The target is the energy transducer TonB from Shewanella, possibly a single domain of it. TonB proteins power nutrient uptake across the bacterial outer membrane.

The site centered on one of its beta strands, with neighboring strands and the N-terminal segment on either side. The binder was an antibody Fv. None of these designs was made or assayed, so all structures and effects on binding are predictions.

Target sequence: MIAGIKDVDKAPELLRFIQPKMPIAGRKFKQGGKVLLRLIVEADGIVSHAEVLEAEPKQVFDQSAIEAARKWRFKPAVLSGEAVKVFVDVPINFKVSS

Starting Fv: VH: QVQLVQSGAEVKKPGSSVKVSCKASGGSVSNDIISWVRQAPGQGLEWMGWIFPVPGGDNYAQKFQGRVIITADESSNTAYMELNSLKSEDTAVYYCAKLEWFTVALASKTPHNFLGIWGQGTMVTVSS VL: DIVLTQTPLSLPVSLGDQASISCRSSQSLLSSYGYSYLHWYLQKPGQSPKLLIYKVSNRASGVPDRFSGSGSGTDFTLKISRVEAEDLGVYFCSQTGPWFDITFGAGTKLELK

Backbone model:
Amino acid sequence: MIAGIKDVDKAPELLRFIQPKMPIAGRKFKQGGKVLLRLIVEADGIVSHAEVLEAEPKQVFDQSAIEAARKWRFKPAVLSGEAVKVFVDVPINFKVSS
Amino acid sequence: QVQLVQSGAEVKKPGSSVKVSCKASGGSVSNDIISWVRQAPGQGLEWMGWIFPVPGGDNYAQKFQGRVIITADESSNTAYMELNSLKSEDTAVYYCAKLEWFTVALASKTPHNFLGIWGQGTMVTVSS
Amino acid sequence: DIVLTQTPLSLPVSLGDQASISCRSSQSLLSSYGYSYLHWYLQKPGQSPKLLIYKVSNRASGVPDRFSGSGSGTDFTLKISRVEAEDLGVYFCSQTGPWFDITFGAGTKLELK
């Protein structure tokens, strides 16, 4: 039997979520937008780096996503009883409400 | 450590809906990206969509847009996939699976994004 | 839309044979950061798929070293150096896009002659 992969004993968990704000320029995109962020989550759960890897539309929702993610706090991942630094990729949707 | 246990097999009539559950243990459904994949008898795998309850997000394959609803309930630690307006071609085994989204920094700077842990599958048969 | 084309669709073997399965992508899978999210799964009859190889060439936990993956861009290969009975089943390649959208190849059935 082939086992799956498990990097850590406990996965990182987003404890403090700040919803990204809809930017003024983004309101005209009826289908909204999406941003893929790469984060560094430190062993103390702080987001020390947030970078846009992909965005659709480009350069509309990027800054809002980064601003929100920098305020997030995680329960850190744990490996062998120790909190560990992780890289994460987080897809974010921006939706326009009617 | 996360395990995914799905609801039992269902037999449905064309035009009806089905809602398959996927209960997580050893982790939180709110902290996971739960993806749904189906497989018609004798056929390949077909991705349907995913939900990431926190920070919030979803994505649906275009083929299923408007017919599939993927949700999560934190209190029961369960994700759901609802497929509406069923047709006989929707007869398939439906799987939930955890889509990985991180990696330990010492091991790699490139987070994972494969389907690492799969539920046991739920057979849905659509026949008149 | 990305299409993954697997060849062959059926691969009859004898135990102990070397096996090779191809996965070709309609578009380059090389990310802007220089890596490809091309994965391989094995599904045995009546079972869920299980991860075999991730990110082209990395074996999942518990996968024997007779399995190897290689390739880049649009052309990827899974090799089994010596097929054992437990290796029989259907192999799927997959790719994960930037929005975690997933495409699967049609599958390659590894079966006894």

Numbering runs sequentially along each chain. Antibody residues are marked VH or VL, and unmarked residues belong to TonB. At the start, CDR-H3 formed backbone hydrogen bonds with Lys85, Phe87 and Asp89, CDR-H2 covered Leu14, Phe17, Val90 and Pro91, and the VL loops lay over the strands bearing Leu36 and Glu54. Each mutant was compared with the parent sequence, the best design up to that point.

## Mutant 1: CDR-H2 and CDR-H3

VH Gly57 to Pro with VH Ser108 to Thr gave a large predicted loss. The original residues had only grazed Asn93 and Phe87, respectively, and the mutant could not be placed on TonB with confidence. Proline may have strained a turn that relied on glycine's flexibility, but either mutation could have been responsible.

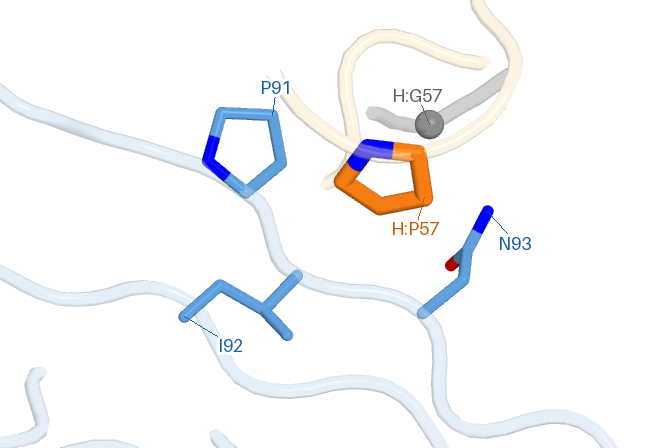
VH Gly57 to Pro near Pro91, Ile92 and Asn93, with the old side chain in gray, the new one in orange and TonB residues in blue. In every panel, a dashed line is a polar contact in that particular model; a bond that most other predictions lack is treated as absent in the text.

## Mutant 2: CDR-L3

With VL Trp99 to Phe, predicted affinity was higher. Tryptophan had lain against Lys34, Val35, Leu36, Glu54 and Ala55, and phenylalanine kept all of these while adding Glu56. Elsewhere, VH Ile33 met Pro91 and VH Asn59 hydrogen-bonded to Lys34. The smaller ring probably fitted this patch more snugly and let neighboring loops settle. This mutant became the parent sequence.

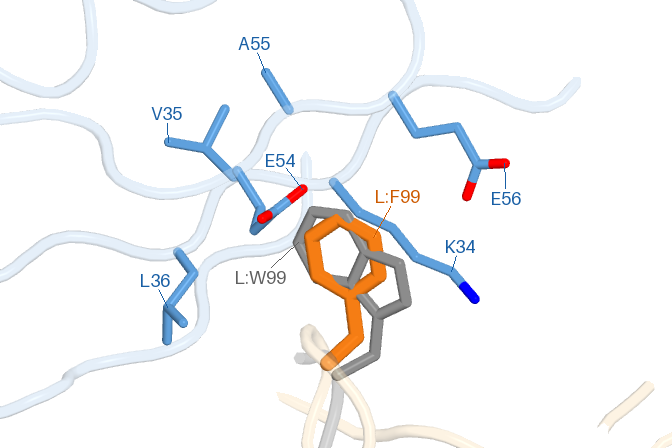
VL Trp99 to Phe beside Lys34, Val35, Leu36, Glu54, Ala55 and Glu56.

## Mutant 3: the base of CDR-H3

VH Gly116 to Ile lowered predicted affinity sharply. Glycine had made no lasting contact with TonB, and isoleucine only brushed Ile5, so the contacts did not explain the loss. A branched, hydrophobic side chain may have sat poorly at the base of the loop.

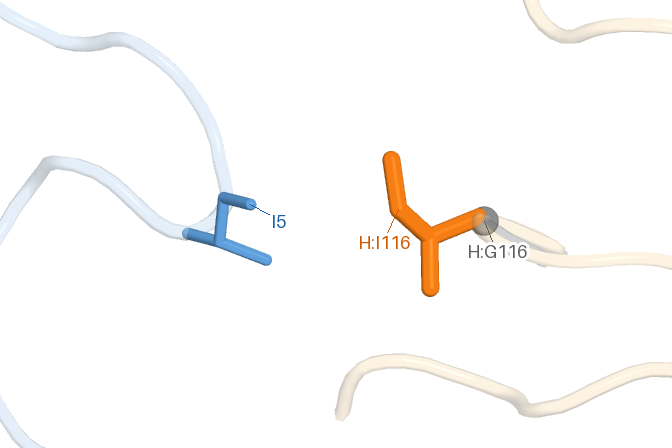
VH Gly116 to Ile near Ile5, with the old binder superimposed on the new pose.

## Mutant 4: VL framework and CDR-L3

VL Tyr54 to Met and VL Phe100 to Tyr together left predicted affinity about the same. Methionine reached Ile5, where tyrosine had made no persistent contact. VL Tyr100 preserved the packing on Leu36, Asp89 and Pro91 and added a hydrogen bond to the Asp89 backbone, but VL Tyr37 lost its bond to Arg38. These changes may have canceled out, and the parent sequence was kept.

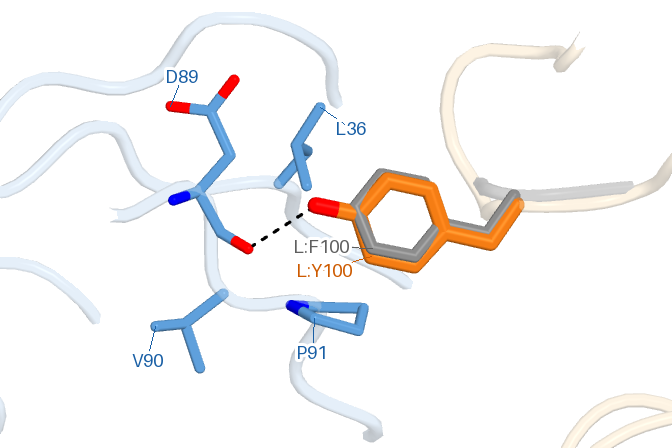
VL Phe100 to Tyr among Leu36, Asp89, Val90 and Pro91.

## Mutant 5: CDR-L3

A predicted loss followed VL Phe100 to Trp. The larger ring held Asp89 and Pro91 but gave up Leu36. VH Ile33 and VH Phe52 also came off Pro91, although VH Phe102 picked up Val86. Tryptophan seemed too bulky for a spot where both chains converged on Pro91.

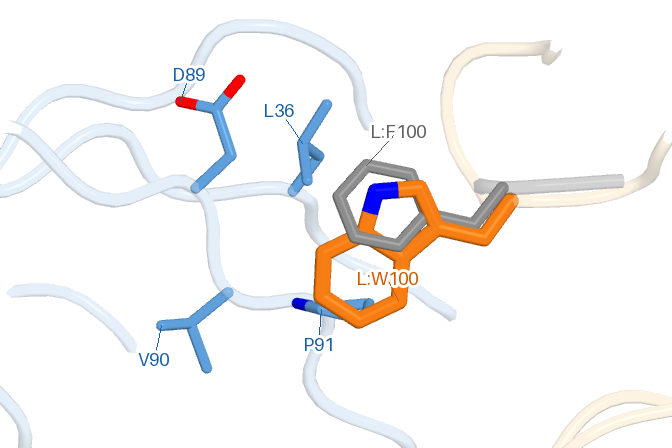
VL Phe100 to Trp among Leu36, Asp89, Val90 and Pro91.

## Mutant 6: CDR-H1, CDR-H3 and CDR-L3

Combining VH Asn31 to Ile, VH Val104 to Met and VL Phe99 to Trp produced a large predicted loss. Isoleucine stayed against Glu13 but could not replace asparagine's hydrogen bond to the Pro12 backbone. Methionine traded Asp7 for Ile5, Val8 and Leu79, and tryptophan let go of Glu56. The pose shifted, breaking the backbone bond between VH Trp101 and Asp89. Restoring tryptophan undid an earlier gain and probably contributed, but the shares of the VH mutations were unclear.

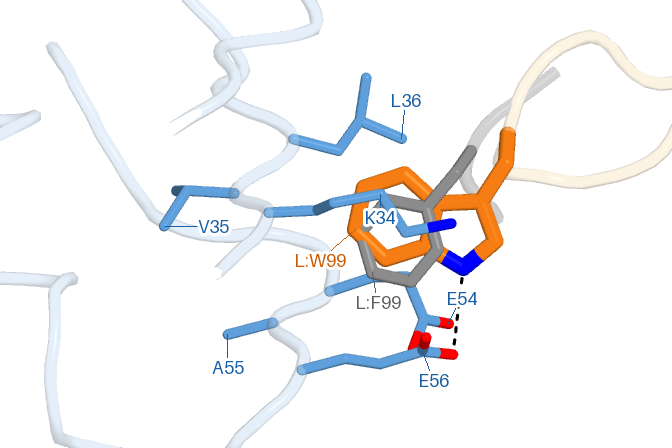
VL Phe99 to Trp beside Lys34, Val35, Leu36, Glu54, Ala55 and Glu56.

## Mutant 7: CDR-H3

Predicted affinity was far lower with VH Lys109 to Leu. Lysine had rested on Phe87, which leucine scarcely reached. VH Thr103 moved onto that ring, while VL Tyr37 lost its hydrogen bond to Arg38. Lysine's long, flexible chain can cover an aromatic face while leaving its charge in water, which may explain why a more hydrophobic residue was no substitute.

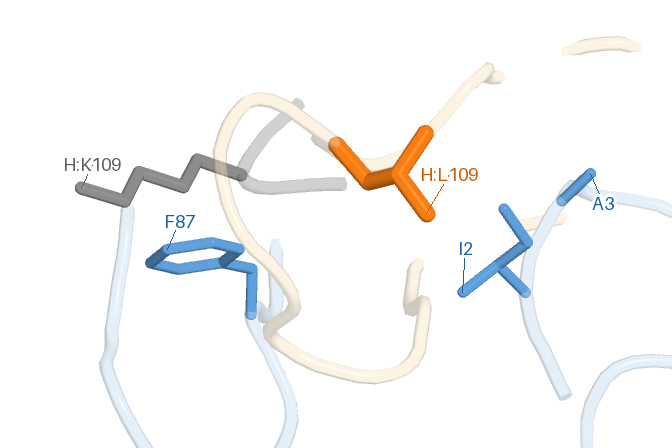
VH Lys109 to Leu with Ile2, Ala3 and Phe87.

## Mutant 8: CDR-H2 and CDR-H3

VH Pro55 to Val, VH Ala107 to Val and VH Gly116 to Asp brought a predicted gain. VH Val55 retained Phe17 but lost proline's contacts with Leu14 and Val90, and neither residue at VH position 107 engaged TonB consistently. Aspartate, unlike glycine, packed against Gly4 and hydrogen-bonded to its backbone. New hydrogen bonds also linked VH Asn31 to the Leu14 backbone and VH Asn113 to Asp89. A polar residue plausibly suited the exposed N-terminal backbone better than isoleucine had, though its effect was not isolated. All three mutations entered the parent sequence.

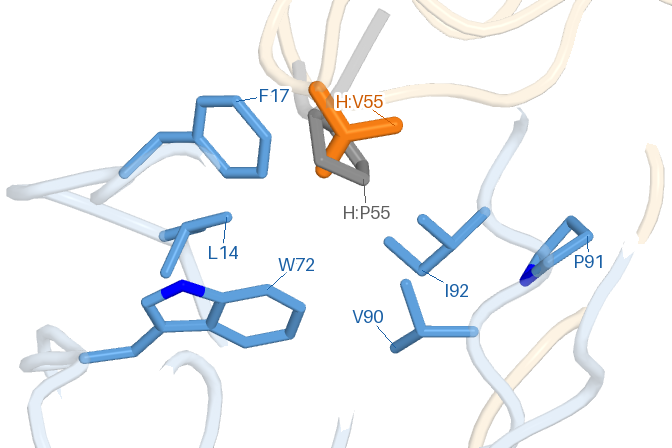
VH Pro55 to Val with Leu14, Phe17, Trp72, Val90, Pro91 and Ile92.

## Mutant 9: CDR-H3, CDR-L1 and CDR-L3

The combination of VH Phe114 to Gln, VL Tyr37 to Trp and VL Phe100 to Ile caused a steep drop in predicted affinity. The first gave up packing on Ile5, the second removed a hydrogen bond to Arg38, and the third kept Pro91 but lost Leu36 and Asp89. The pose moved, and new polar contacts, including a salt bridge from VL Asp101 to Lys34, apparently could not compensate. No one mutation could be blamed.

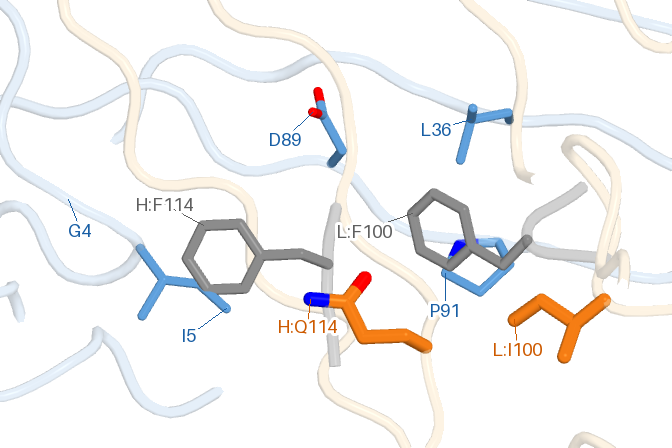
VL Phe100 to Ile and VH Phe114 to Gln with Gly4, Ile5, Leu36, Asp89 and Pro91.

## Mutant 10: CDR-H3 and CDR-L3

VH Asn113 to Tyr with VL Pro98 to Phe raised predicted affinity. Tyrosine kept the hydrogen bond to Asp89 and also packed against that residue. Phenylalanine extended proline's contact with Glu54 to Leu36. VH Glu100 engaged Gly4 and the Ile5 backbone, while VH Trp101 lost some packing. Either ring, or both, may have helped by covering more of the sheet without sacrificing the old contact. The pair was carried forward into the parent sequence.

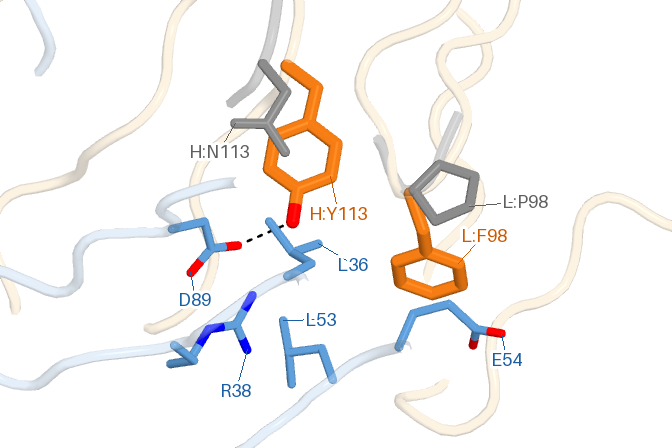
VH Asn113 to Tyr and VL Pro98 to Phe with Leu36, Arg38, Leu53, Glu54 and Asp89.

## Mutant 11: CDR-H3

VH Ala105 to Tyr made little difference to predicted affinity and was not retained. Tyrosine kept alanine's backbone bond to Lys85 and its packing on Lys85 and Phe87, and added Ile40 and Val86. The extra surface brought no benefit, suggesting that this position worked mainly through its backbone.

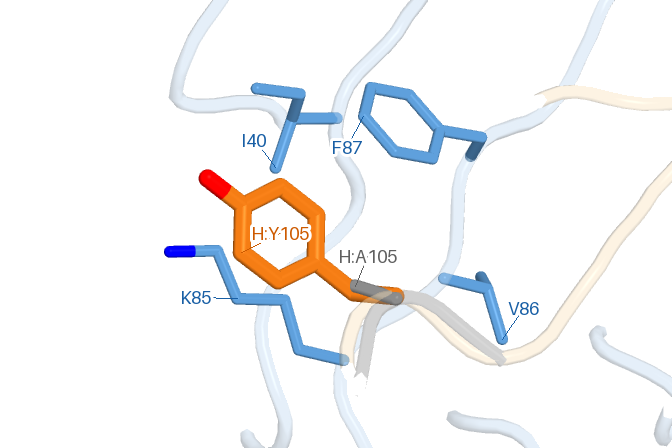
VH Ala105 to Tyr beside Ile40, Lys85, Val86 and Phe87.

## Mutant 12: CDR-H2 and CDR-H3

VH Gly57 to Leu, VH Asn59 to Trp and VH Ser108 to Ile resulted in a large predicted loss. All three original residues had been marginal contacts. Leucine now pressed on Pro91, Ile92 and Asn93 and tryptophan on Lys34, while isoleucine lost touch with Phe87. The pose shifted, pulling VH Phe52 and VH Val55 off Val90. Added bulk may have levered CDR-H2 away, although, as in mutant 1, a beta-branched replacement for VH Ser108 was another possible cause.

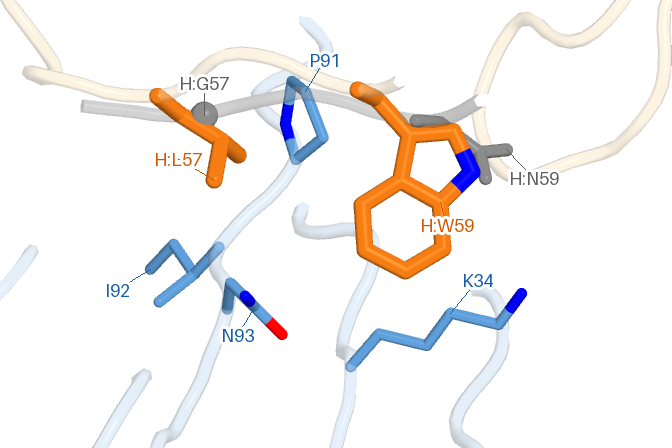
VH Gly57 to Leu and VH Asn59 to Trp with Lys34, Pro91, Ile92 and Asn93.

## Mutant 13: CDR-H2

Predicted affinity was essentially unchanged by VH Gly57 to Ala. Glycine had skimmed Asn93, and alanine skimmed Pro91 as well. VH Trp101 regained Pro12, but CDR-H2 lost some packing and the salt bridge from VH Asp58 to Lys95. A methyl group appeared tolerable here, though the parent sequence kept its glycine.

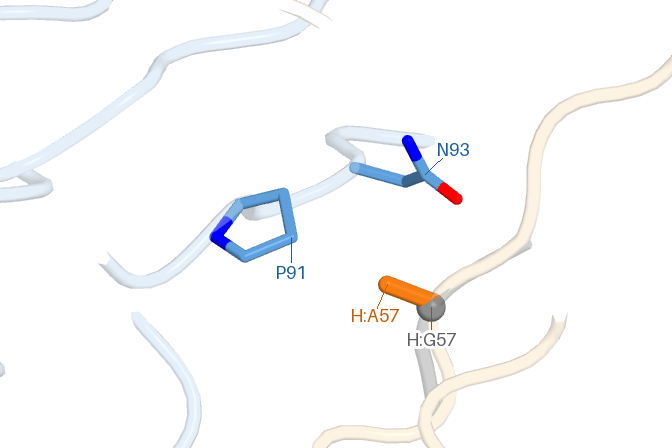
VH Gly57 to Ala near Pro91 and Asn93.

## Mutant 14: CDR-H1 and CDR-H3

VH Asp32 to Ile plus VH Val107 to Trp gave neither a clear predicted gain nor a loss. Isoleucine dropped aspartate's faint contact with Ile5. Valine had by now settled on Ala3, whereas tryptophan spread over Lys6, Asp7, Val8 and Leu79. Losing the bond from VH Asn31 to Pro12, along with CDR-H2 packing on Val90, may have offset that broader contact. Neither mutation was kept.

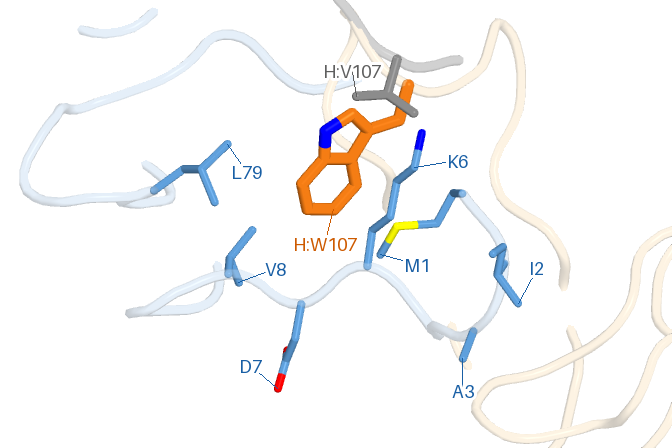
VH Val107 to Trp with Met1, Ile2, Ala3, Lys6, Asp7, Val8 and Leu79.

## Mutant 15: VL framework and CDR-L3

With VL Tyr54 to Arg and VL Phe98 to Leu, predicted affinity was lower. Arginine still met Ile2, and leucine still met Leu36 and Glu54, so the direct contacts explained little. Farther away, VH Asn31 and VH Glu100 lost hydrogen bonds to the backbones of Pro12 and Ile5, respectively. One or both aromatic rings may have helped seat the Fv.

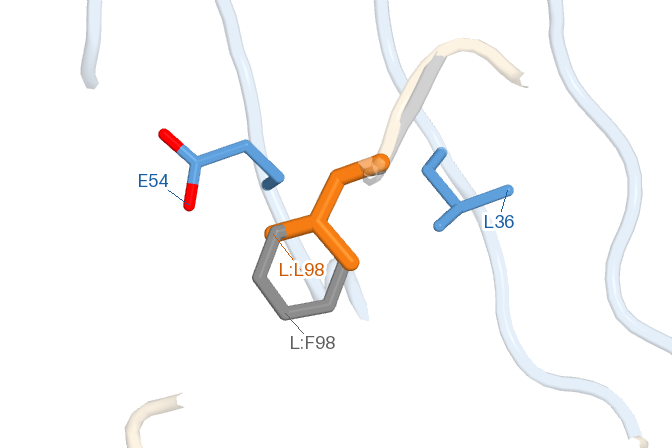
VL Phe98 to Leu beside Leu36 and Glu54.

## Mutant 16: CDR-H2 and CDR-H3

VH Val54 to Ile, VH Glu100 to Asn and VH Trp101 to Pro led to a large predicted loss. Isoleucine stayed on Leu14 as valine had, but asparagine abandoned Gly4 and Ile5 and only grazed Ala11. Proline lost tryptophan's packing on Val88 and its backbone bond to Asp89, and the pose shifted. Since proline has no amide hydrogen to donate, broken strand pairing was a likely contributor, though it was not examined alone.

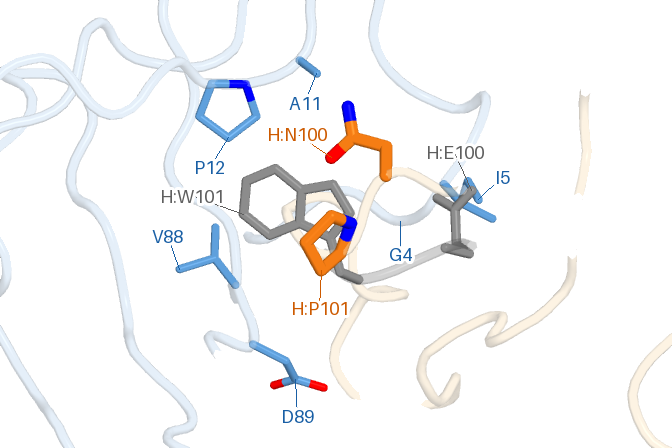
VH Trp101 to Pro and VH Glu100 to Asn with Gly4, Ile5, Ala11, Pro12, Val88 and Asp89.

## The best design and what TonB favors

Mutant 10 was the best overall, with a confidently modeled interface and far higher predicted affinity than the starting Fv. It carried VH Val55, Val107, Tyr113 and Asp116, together with VL Phe98 and Phe99.

Final Fv: VH: QVQLVQSGAEVKKPGSSVKVSCKASGGSVSNDIISWVRQAPGQGLEWMGWIFPVVGGDNYAQKFQGRVIITADESSNTAYMELNSLKSEDTAVYYCAKLEWFTVALVSKTPHYFLDIWGQGTMVTVSS VL: DIVLTQTPLSLPVSLGDQASISCRSSQSLLSSYGYSYLHWYLQKPGQSPKLLIYKVSNRASGVPDRFSGSGSGTDFTLKISRVEAEDLGVYFCSQTGFFFDITFGAGTKLELK

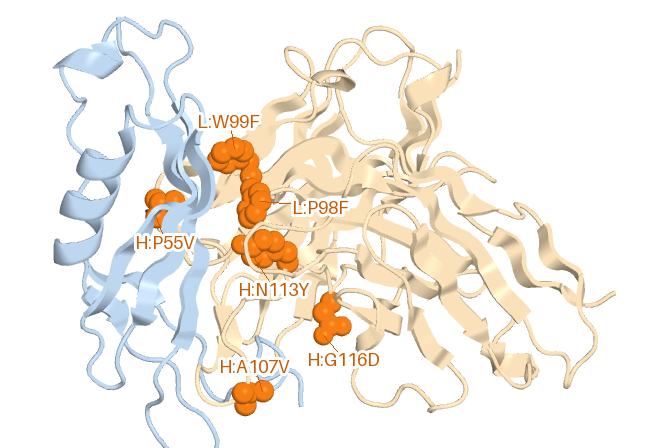
The final complex, with TonB in pale blue, the Fv in pale orange and side chains that differ from the start as orange spheres.

The predictions favored a CDR-H3 backbone paired with Lys85, Phe87 and Asp89 through VH positions 105, 103 and 101. Around it, they favored the long chain of VH Lys109 over Phe87 and a hydrogen-bonding ring at VH position 113 against Asp89. Phenylalanine-sized rings at VL positions 98 to 100 suited the surface spanning Leu36, Glu54 and Pro91, while hydrophobic CDR-H2 residues covered Leu14, Phe17 and Val90. Toward the N-terminus, the best model placed VH Phe102 on a nonpolar patch and used polar side chains alongside it: VH Asn31 and VH Glu100 bonded to TonB's backbone, and VH Asp116 formed a salt bridge with Lys6.

Single mutations argued against tryptophan at VL positions 99 and 100, leucine at VH position 109 and isoleucine at VH position 116. Combinations cautioned, less conclusively, against proline in the paired strand, anything larger than alanine at VH position 57 and beta-branching at VH position 108. Extra contacts alone were not enough, and the predictions favored side chains that fitted without displacing the established pose.